Side-chain replacements in a minibinder for a Herbaspirillum protein

The starting design is an 81-residue helical minibinder, which lays its first helix across strands of the target, a signal peptide protein from Herbaspirillum.

Target sequence: MGSLMLRRGLLAAALALVSATAPAPSEAASSGPAANAAEGSLQQTLMTHALVLRGQIDGREIQLSLQPKKNEDGLEGRYFFFGGSPEILVAGEVDGDDLIMEESVNGKDVSGQWEGRRQGQSITGTWSSADGAVTKPFALQLP

Starting binder sequence: MSEERLERLLRLYAKRDVRRALEGGIDLEKLRGYSPEEIYEYIKNNPEIIPAPMREALEKDPEAYERYLELVKEVLEKMEQ

The two are predicted to dock like this:
């Protein structure tokens, strides 16, 4: 039933395809004692504090606000592109340094999704359109 | 990708997708009563719950899909109301 070790190579390759994009993963072998990054993890920060993050999607500058939802797990927030764009709503989940979000331009339908990871003072990853046909890198700076 | 990060991502996607299913109108207590096989069949009949890129990746990896379904059950078990 739970035979994970033998097949991890195929599994990682499949999911890496979904998240393998512009930022070359500078593979940090973080097994072992360095796993205590939870003290300052993205999850720890976002579970208790709102954040305002500056960054970009495919070089287009944005500002993203994230905060924990009230009375339930998860994150909510919004972002906009500088230059007068409307705000785009987001909802997300965080675990350790990993973050996923869905966004909605119209407040009803998912228009895109985000998958990223904190690395040092930034969160980097991939934005994709709802159907996955378009993917773009993103980066956000922690305050 | 490490096994630990894979586990975290699958858990995050399970949380997202349970939320999407509930927002789509399925009753939480009904969903809690489903076996992993019933959840799998529900997803097949409601493919919009999982965005296409994730659904395609899971379909290529039955072991990851099985793990994802177990994590969906864990998420449902921990939810209130």
């Amino acid at each position: 039933m739970g035979s994970l070790m033998l097949r991890r190579g195929l599994l990682a390759a499949a999911l890496a395809l979904v998240s393998a994009t512009a930022p070359a993963p500078s593979e940090a072998a973080s097994s072992g004692p360095a796993a205590n990054a939870a003290e300052g993890s993205l999850q720890q920060t976002l579970m208790t504090h709102a954040l305002v993050l500056r960054g970009q999607i495919d070089g287009r500058e944005i500002q993203l606000s994230l905060q924990p939802k009230k009375n339930e797990d998860g994150l909510e927030g919004r972002y906009f592109f500088f230059g007068g764009s409307p705000e785009i709503l987001v909802a997300g989940e965080v675990d350790g340094d990993d973050l996923i979000m869905e966004e909605s331009v119209n407040g009803k339908d998912v228009s895109g999704q985000w998958e990223g990871r904190r690395q040092g003072q930034s969160i980097t990853g991939t934005w994709s359109s709802a159907d996955g046909a378009v993917t773009k890198p993103f980066a956000l700076q922690l305050p | 990708m490490s096994e630990e990060r894979l586990e975290r991502l699958l858990r995050l996607y399970a949380k997202r997708d349970v939320r999407r299913a509930l927002e789509g109108g399925i009753d939480l207590e009904k969903l809690r009563g489903y076996s992993p096989e019933e959840i799998y069949e529900y997803i097949k009949n409601n493919p919009e719950i999982i965005p296409a890129p994730m659904r395609e990746a899971l379909e290529k990896d039955p072991e990851a899909y099985e793990r994802y379904l177990e994590l969906v059950k864990e998420v449902l078990e921990k939810m209130e109301q």

Every structure here, like every change in binding, comes from computation and not from experiment.

The target's surface at this site is largely acidic. Binder R5 and R8 form salt bridges with target D98, R11 with target D95, R19 with target E93, and R20 with target E102. Between them, binder L12, Y13 and R16 gather around the hydrophobic target I100, and Y13 hydrogen-bonds to target E115.

Each trial makes replacements in the baseline, the best design so far, and is compared with it. Replacements are always in the binder, and target residues are identified as such.

Trial 1. What happens with R5K and K15V in helix 1, plus A64G in helix 5? Result: The design ranks far worse, and the model cannot place it reliably. In the baseline, R5 pairs with target D98, K15 lies against target E93, and A64 has no stable contact. Lysine keeps the charge but offers fewer hydrogen bonds than arginine, while valine and glycine both favor helices less than the residues they replace. Any of these could contribute.

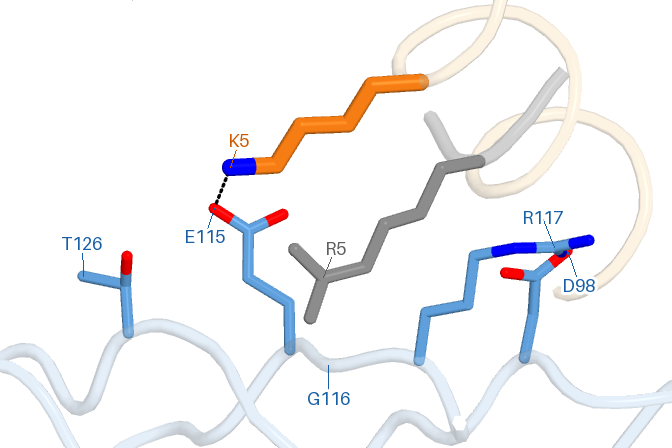
R5K near target D98, E115 and R117, with the old side chain gray, the new one orange and target residues blue. Dashes in these pictures mark polar contacts in a single prediction; the text goes by what most predictions agree on, which may be fewer bonds.

Trial 2. How do R8K, Y13W and R16A, all in helix 1, affect the complex? Result: Predicted binding is much weaker, with no dependable pose. The replacements alter R8's salt bridge to target D98, remove the hydroxyl that Y13 offers target E115, and shorten a side chain lying over target I100 and E102. Their effects cannot be separated.

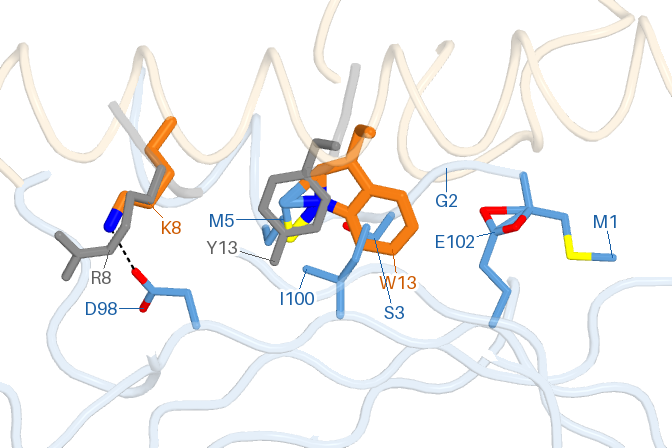
Y13W and R8K, with target residues including D98, I100 and E102.

Trial 3. What does R16Q do on its own in helix 1? Result: The design is a better predicted binder, and Q16 is carried forward. Glutamine keeps arginine's contacts with target I100 and E102 and adds a hydrogen bond to target Q113. As the pose shifts, binder Y13 also reaches target Q113 and binder A52 meets target D131, although R11 loses its salt bridge to target D95. A shorter, neutral amide appears to fit this spot better than arginine.

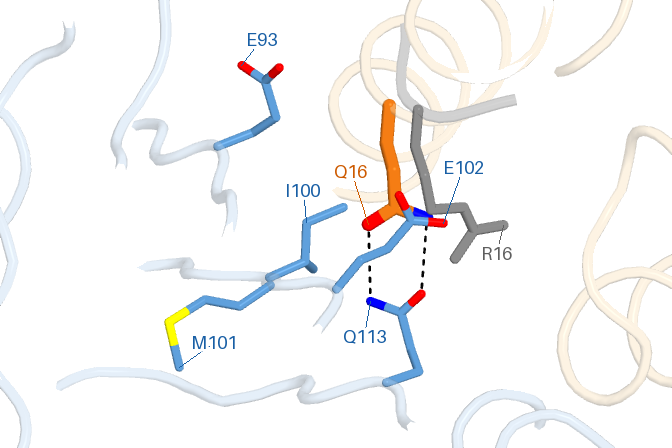
R16Q among target I100, E102 and Q113.

Trial 4. What follows from Q16R together with A52F and P53R in helix 4? Result: The modelled interface deteriorates sharply. In a different pose, R16 forms a salt bridge with target E102 but lacks the hydrogen bond to target Q113. The contacts of A52 with target D131 and P53 with target G132 disappear, and R53 only grazes the target. The new salt bridge evidently does not make up for the other changes.

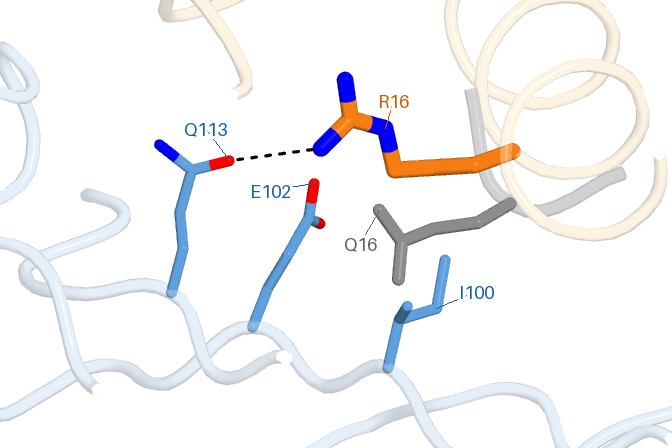
Q16R with target I100, E102 and Q113, the old binder overlaid on the new pose.

Trial 5. How does Q16R fare alongside E3K in helix 1 and P53V in helix 4? Result: This combination ranks far worse. R16 again trades the hydrogen bond to target Q113 for a salt bridge to target E102, and binder Y13 also loses touch with target Q113. V53 gives up proline's contact with target G132, while position 3 has no stable contact before or after. Q16R is shared with trial 4, but both trials also replace P53.

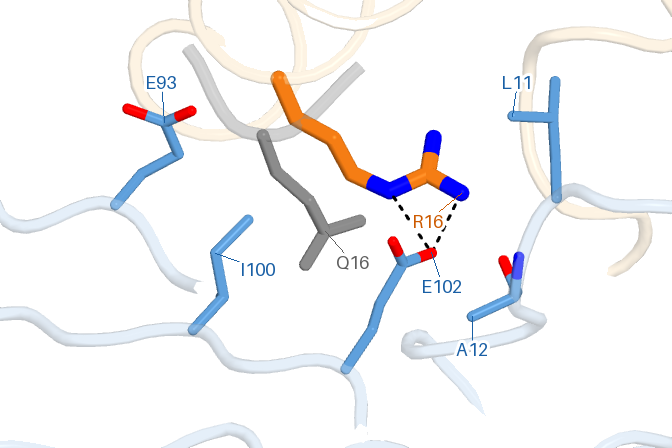
Q16R near target E93, I100 and E102, the old binder overlaid on the new pose.

Trial 6. What comes of E3K with Y40K in helix 3 and the loop replacement E48R? Result: Predicted binding is stronger, and all three join the baseline. None of these positions holds a contact with the target, before or after. The pose shifts, moving binder D17 away from the like charge of target E102 but bringing binder E23 near it. The added positive charge may suit the acidic site, though the contacts do not explain the gain.

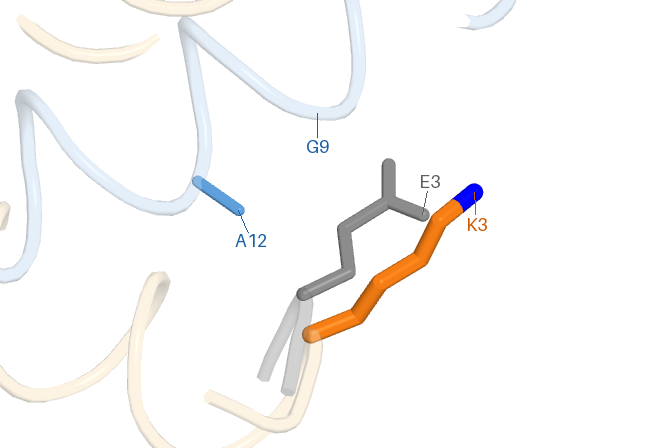
E3K with target G9 and A12.

Trial 7. What is the effect of R8Y and R20K in helix 1 with the loop replacement P51L? Result: The design is a much poorer predicted binder, and its placement is uncertain. Tyrosine cannot reproduce R8's salt bridge to target D98. Leucine replaces a rigid proline that rests against target Q113, while R20 makes only glancing contacts in this baseline. The lost charge is a plausible cause, but it is not isolated.

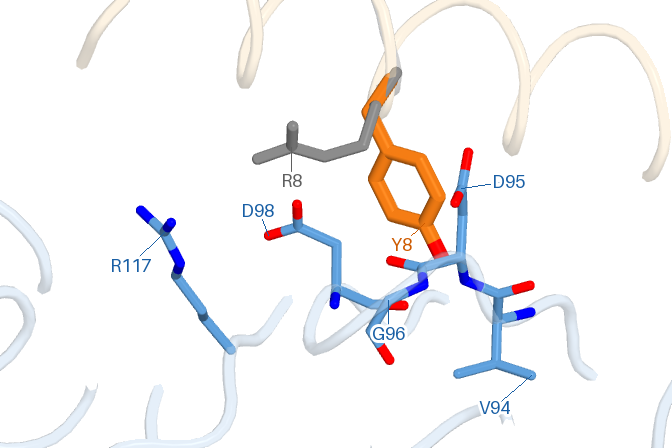
R8Y near target D95, D98 and R117, the variant overlaid on the earlier pose.

Trial 8. Do L6F in helix 1, I50V in a loop and M54F in helix 4 change the ranking? Result: It stays about the same, and the baseline is retained. The binder adopts a different pose, in which V50 meets target V110 and A130 and F54 has a backbone-mediated hydrogen bond with target E115. Position 6 still has no stable contact. New contacts in a new pose need not add up to a predicted gain.

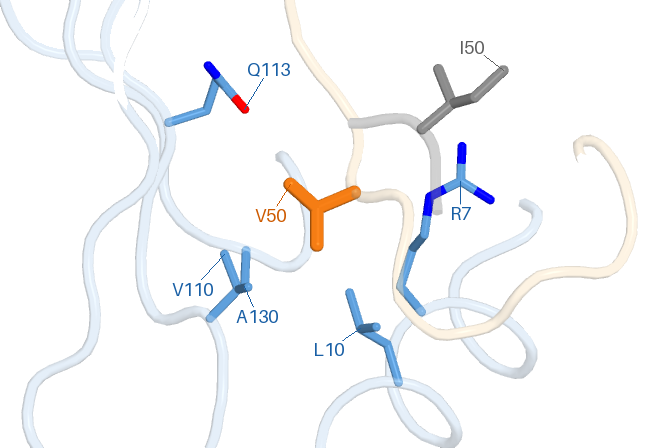
I50V near target V110, Q113 and A130, the old binder overlaid on the new pose.

Trial 9. What does the single replacement R5N do in helix 1? Result: It is predicted to destabilize the complex greatly. R5 lies against target D98 and R117 and forms a salt bridge with the aspartate, whereas the short, neutral N5 merely brushes target R117. The attraction to target D98 seems to outweigh any repulsion between the arginines. Lysine in trial 1 also belongs to a much poorer design, so arginine's shape may matter as well as its charge.

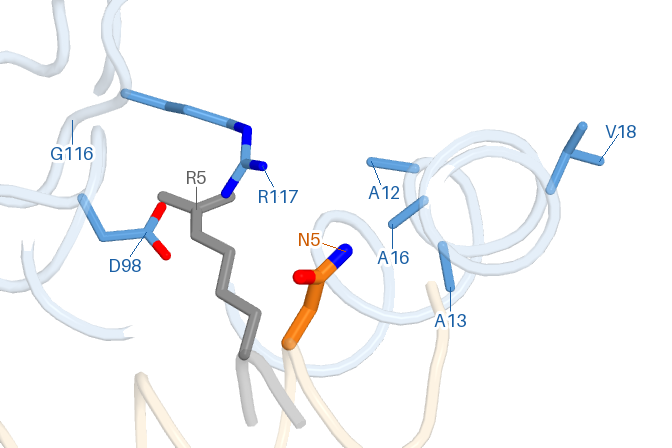
R5N with target residues including D98, G116 and R117.

Trial 10. How does Y13R, also alone in helix 1, compare? Result: Predicted binding is far weaker. R13 gains a salt bridge to target E102 but gives up tyrosine's packing against target I100, Q113 and E115 and its hydrogen bond to the last of these. The pose shifts, and binder Q16 loses its bond to target Q113. This position seems to need tyrosine's combination of ring and hydroxyl, which would also fit the tryptophan in trial 2.

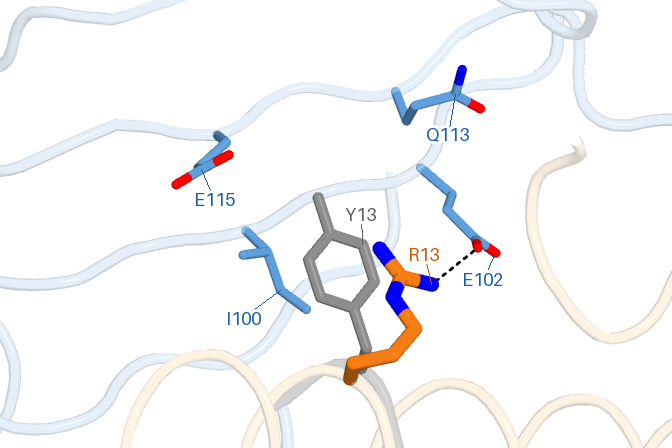
Y13R among target I100, E102, Q113 and E115.

Trial 11. What happens when helix 1 takes L9H, L12K and R19I? Result: The ranking falls steeply, and no reliable pose emerges. In the baseline, L9 touches target E115, L12 nestles between target I100 and the strand around V94, and R19 pairs with target E93. Polar groups now replace both leucines, and isoleucine cannot form a salt bridge. Burying a lysine at position 12 could be costly, but it is not tested alone.

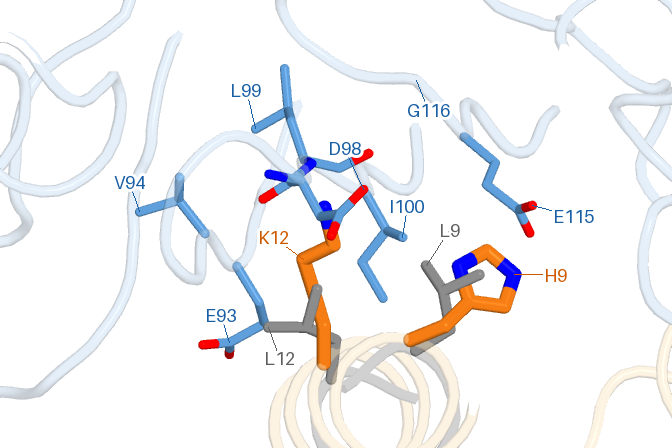
L12K and L9H near target V94, D98, I100 and E115, the variant overlaid on the earlier pose.

Trial 12. Does E56K in helix 4 make a difference? Result: Predicted binding is essentially unchanged, so E56 stays. The glutamate has no stable contact, and the lysine only skims target D131. With a shift in pose, binder R19 gains a hydrogen bond to the backbone of target D73. Extra positive charge evidently does not help at every position.

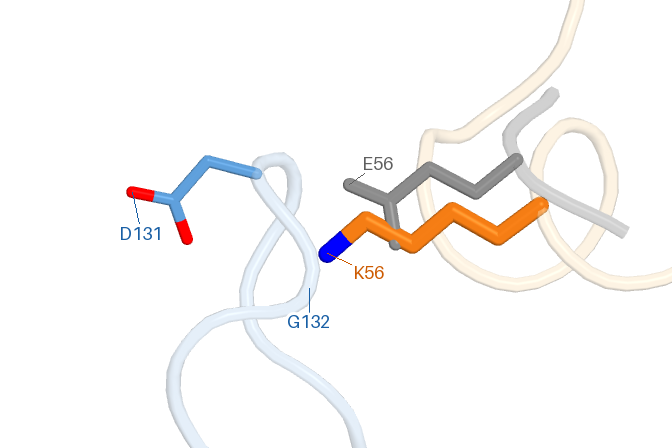
E56K beside target D131 and G132.

Trial 13. How do I50V and M54F fare when combined with I43F in helix 3? Result: The design ranks better, and all three are carried forward. The pose shifts, yet none of the new side chains makes a lasting target contact, so direct contacts do not explain the gain. Altered packing within the binder is one possibility. Trial 8 has L6F in place of I43F and shows no gain, which points to that difference, although I43F is never tested alone.

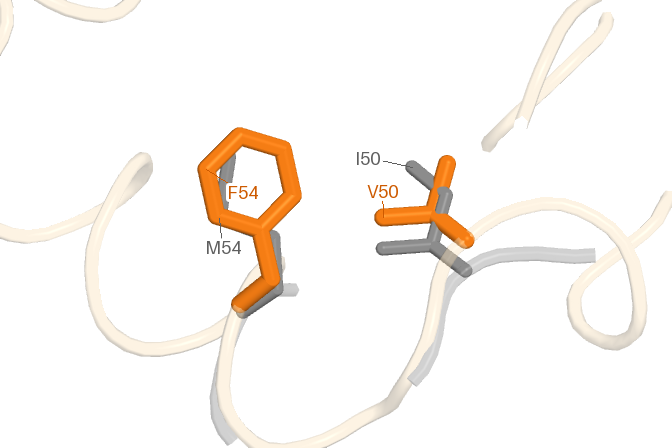
M54F and I50V, with no target residue close enough to be drawn.

Trial 14. What does Q16R do as the only replacement in this baseline? Result: The modelled interface deteriorates markedly. Arginine still lies against target I100 and E102, but the hydrogen bond to target Q113 is gone. Binder R11 regains its salt bridge to target D95, while P51 and A52 lose their contacts with target Q113 and D131. This largely reverses trial 3 and suggests that Q16 helps seat the binder's neighboring loop and helix 4.

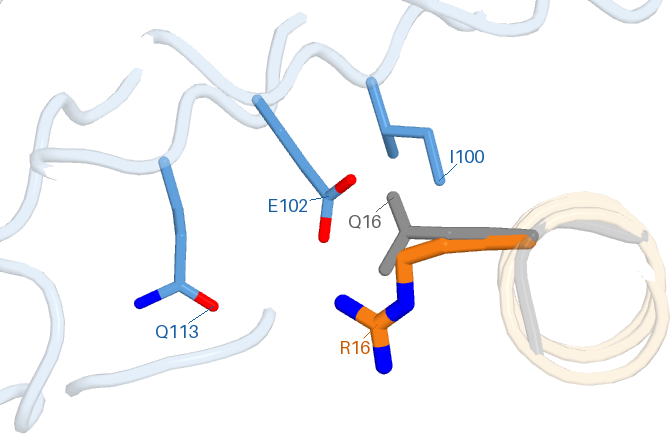
Q16R with target I100, E102 and Q113, the old binder overlaid on the new pose.

Trial 15. What follows from R8K, R11Y and K15Q in helix 1? Result: The design ranks far worse and has no trustworthy pose. In the baseline, R8 engages target D95 and D98, R11 is just within reach of target D95, and K15 rests against target E93. Two positive charges facing these acids are removed and a third is reshaped, which probably weakens the attraction.

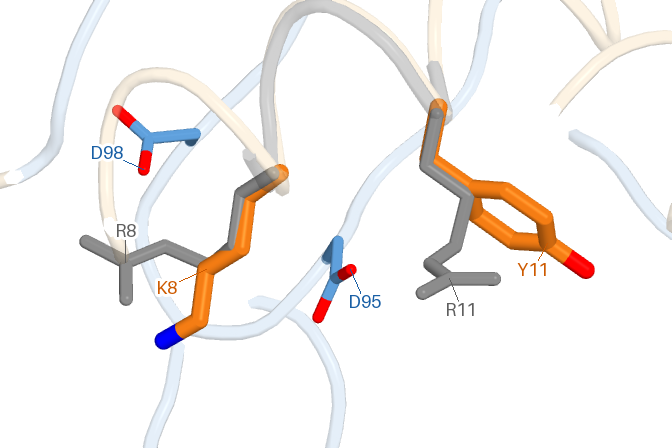
R8K and R11Y with target D95 and D98, the variant overlaid on the earlier pose.

Trial 16. How does helix 1 respond to R8L, Y13K and R19K? Result: Predicted binding is much weaker, and the model settles on no convincing arrangement. Leucine cannot pair with target D98, and K13 lacks the ring that covers target I100. K19 may also be less able than arginine to bridge target E93 and E102. The outcome agrees with trial 10 without singling out any replacement.

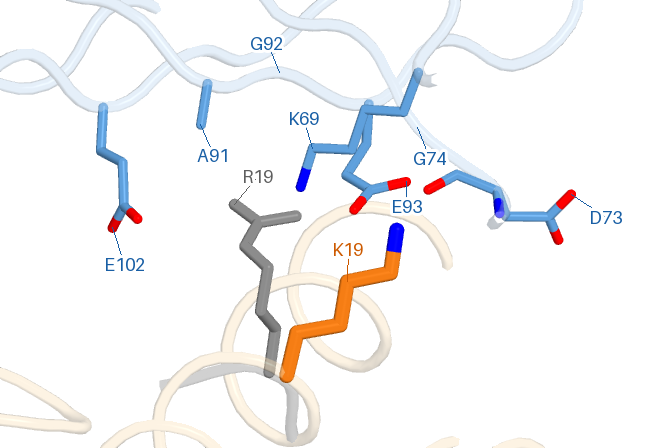
R19K near target K69, E93 and E102, the variant overlaid on the earlier pose.

Trial 17. What happens with Q16E when K3E and F54M restore two starting residues? Result: The design is a far poorer predicted binder, with an unresolved pose. Neither K3 nor F54 has a stable target contact, whereas Q16 bonds to target Q113 and lies against target E102. Glutamate has nearly glutamine's shape but would put a negative charge beside that acid. Repulsion is a likely contributor, though the two reversions may also count.

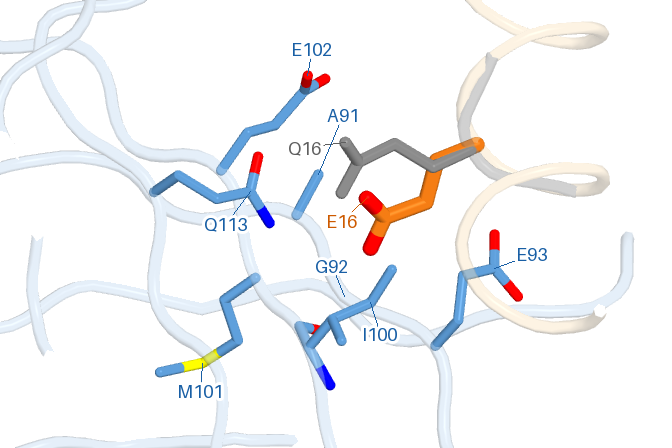
Q16E near target I100, E102 and Q113, the variant overlaid on the earlier pose.

Trial 18. What comes of R19L and R20K in helix 1 with the loop replacement P51D? Result: The set is predicted to destabilize the complex severely, leaving no credible pose. Leucine removes R19's salt bridges to target E93 and E102, and lysine alters the group with which R20 pairs with target E102. Aspartate replaces the proline beside target Q113, adding negative charge near an acidic surface. All three could play a part.

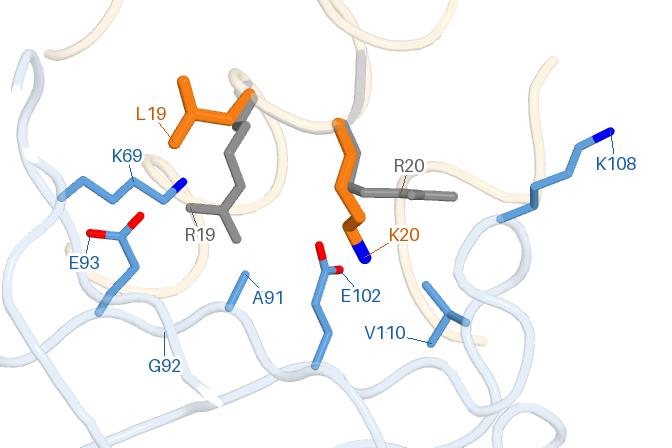
R19L and R20K near target E93, E102 and K108, the variant overlaid on the earlier pose.

The best design overall is that of trial 13, carrying E3K, R16Q, Y40K, I43F, E48R, I50V and M54F. It ranks far better than the start, and its interface is predicted with confidence.

Final binder sequence: MSKERLERLLRLYAKQDVRRALEGGIDLEKLRGYSPEEIKEYFKNNPRIVPAPFREALEKDPEAYERYLELVKEVLEKMEQ

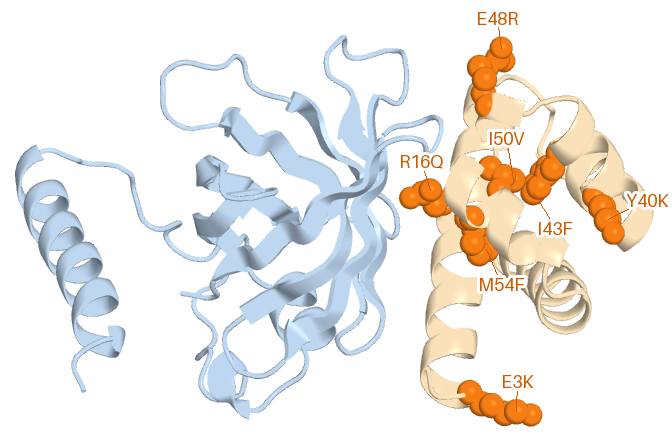
The whole final complex, with the target pale blue, the binder pale orange and side chains that differ from the start as orange spheres.

For this target, the predictions favor a helix with an uncharged center and basic residues on either side. In the center, binder L12 and Y13 cover target I100, the tyrosine hydroxyl reaches target E115, and Q16 hydrogen-bonds to target Q113. At one end, binder R5 and R8 pair with target D98. At the other, R19 pairs with target E93 and E102, and R20 with target E102. Binder P51, A52 and P53 add a small second patch against target Q113, D131 and G132.

Single replacements give the firmest support to arginine at 5, tyrosine at 13 and glutamine at 16. The case for R8, L9, L12, R19, R20 and the prolines rests on contacts and combined replacements, and is less certain. Changes away from the interface can also help, for reasons the contacts leave open.

The predictions argue against removing the flanking arginines, assuming that lysine can stand in for them, or placing charged side chains at 13 or 16. Even on this acidic surface, they favor a ring and an amide at those two positions over another salt bridge.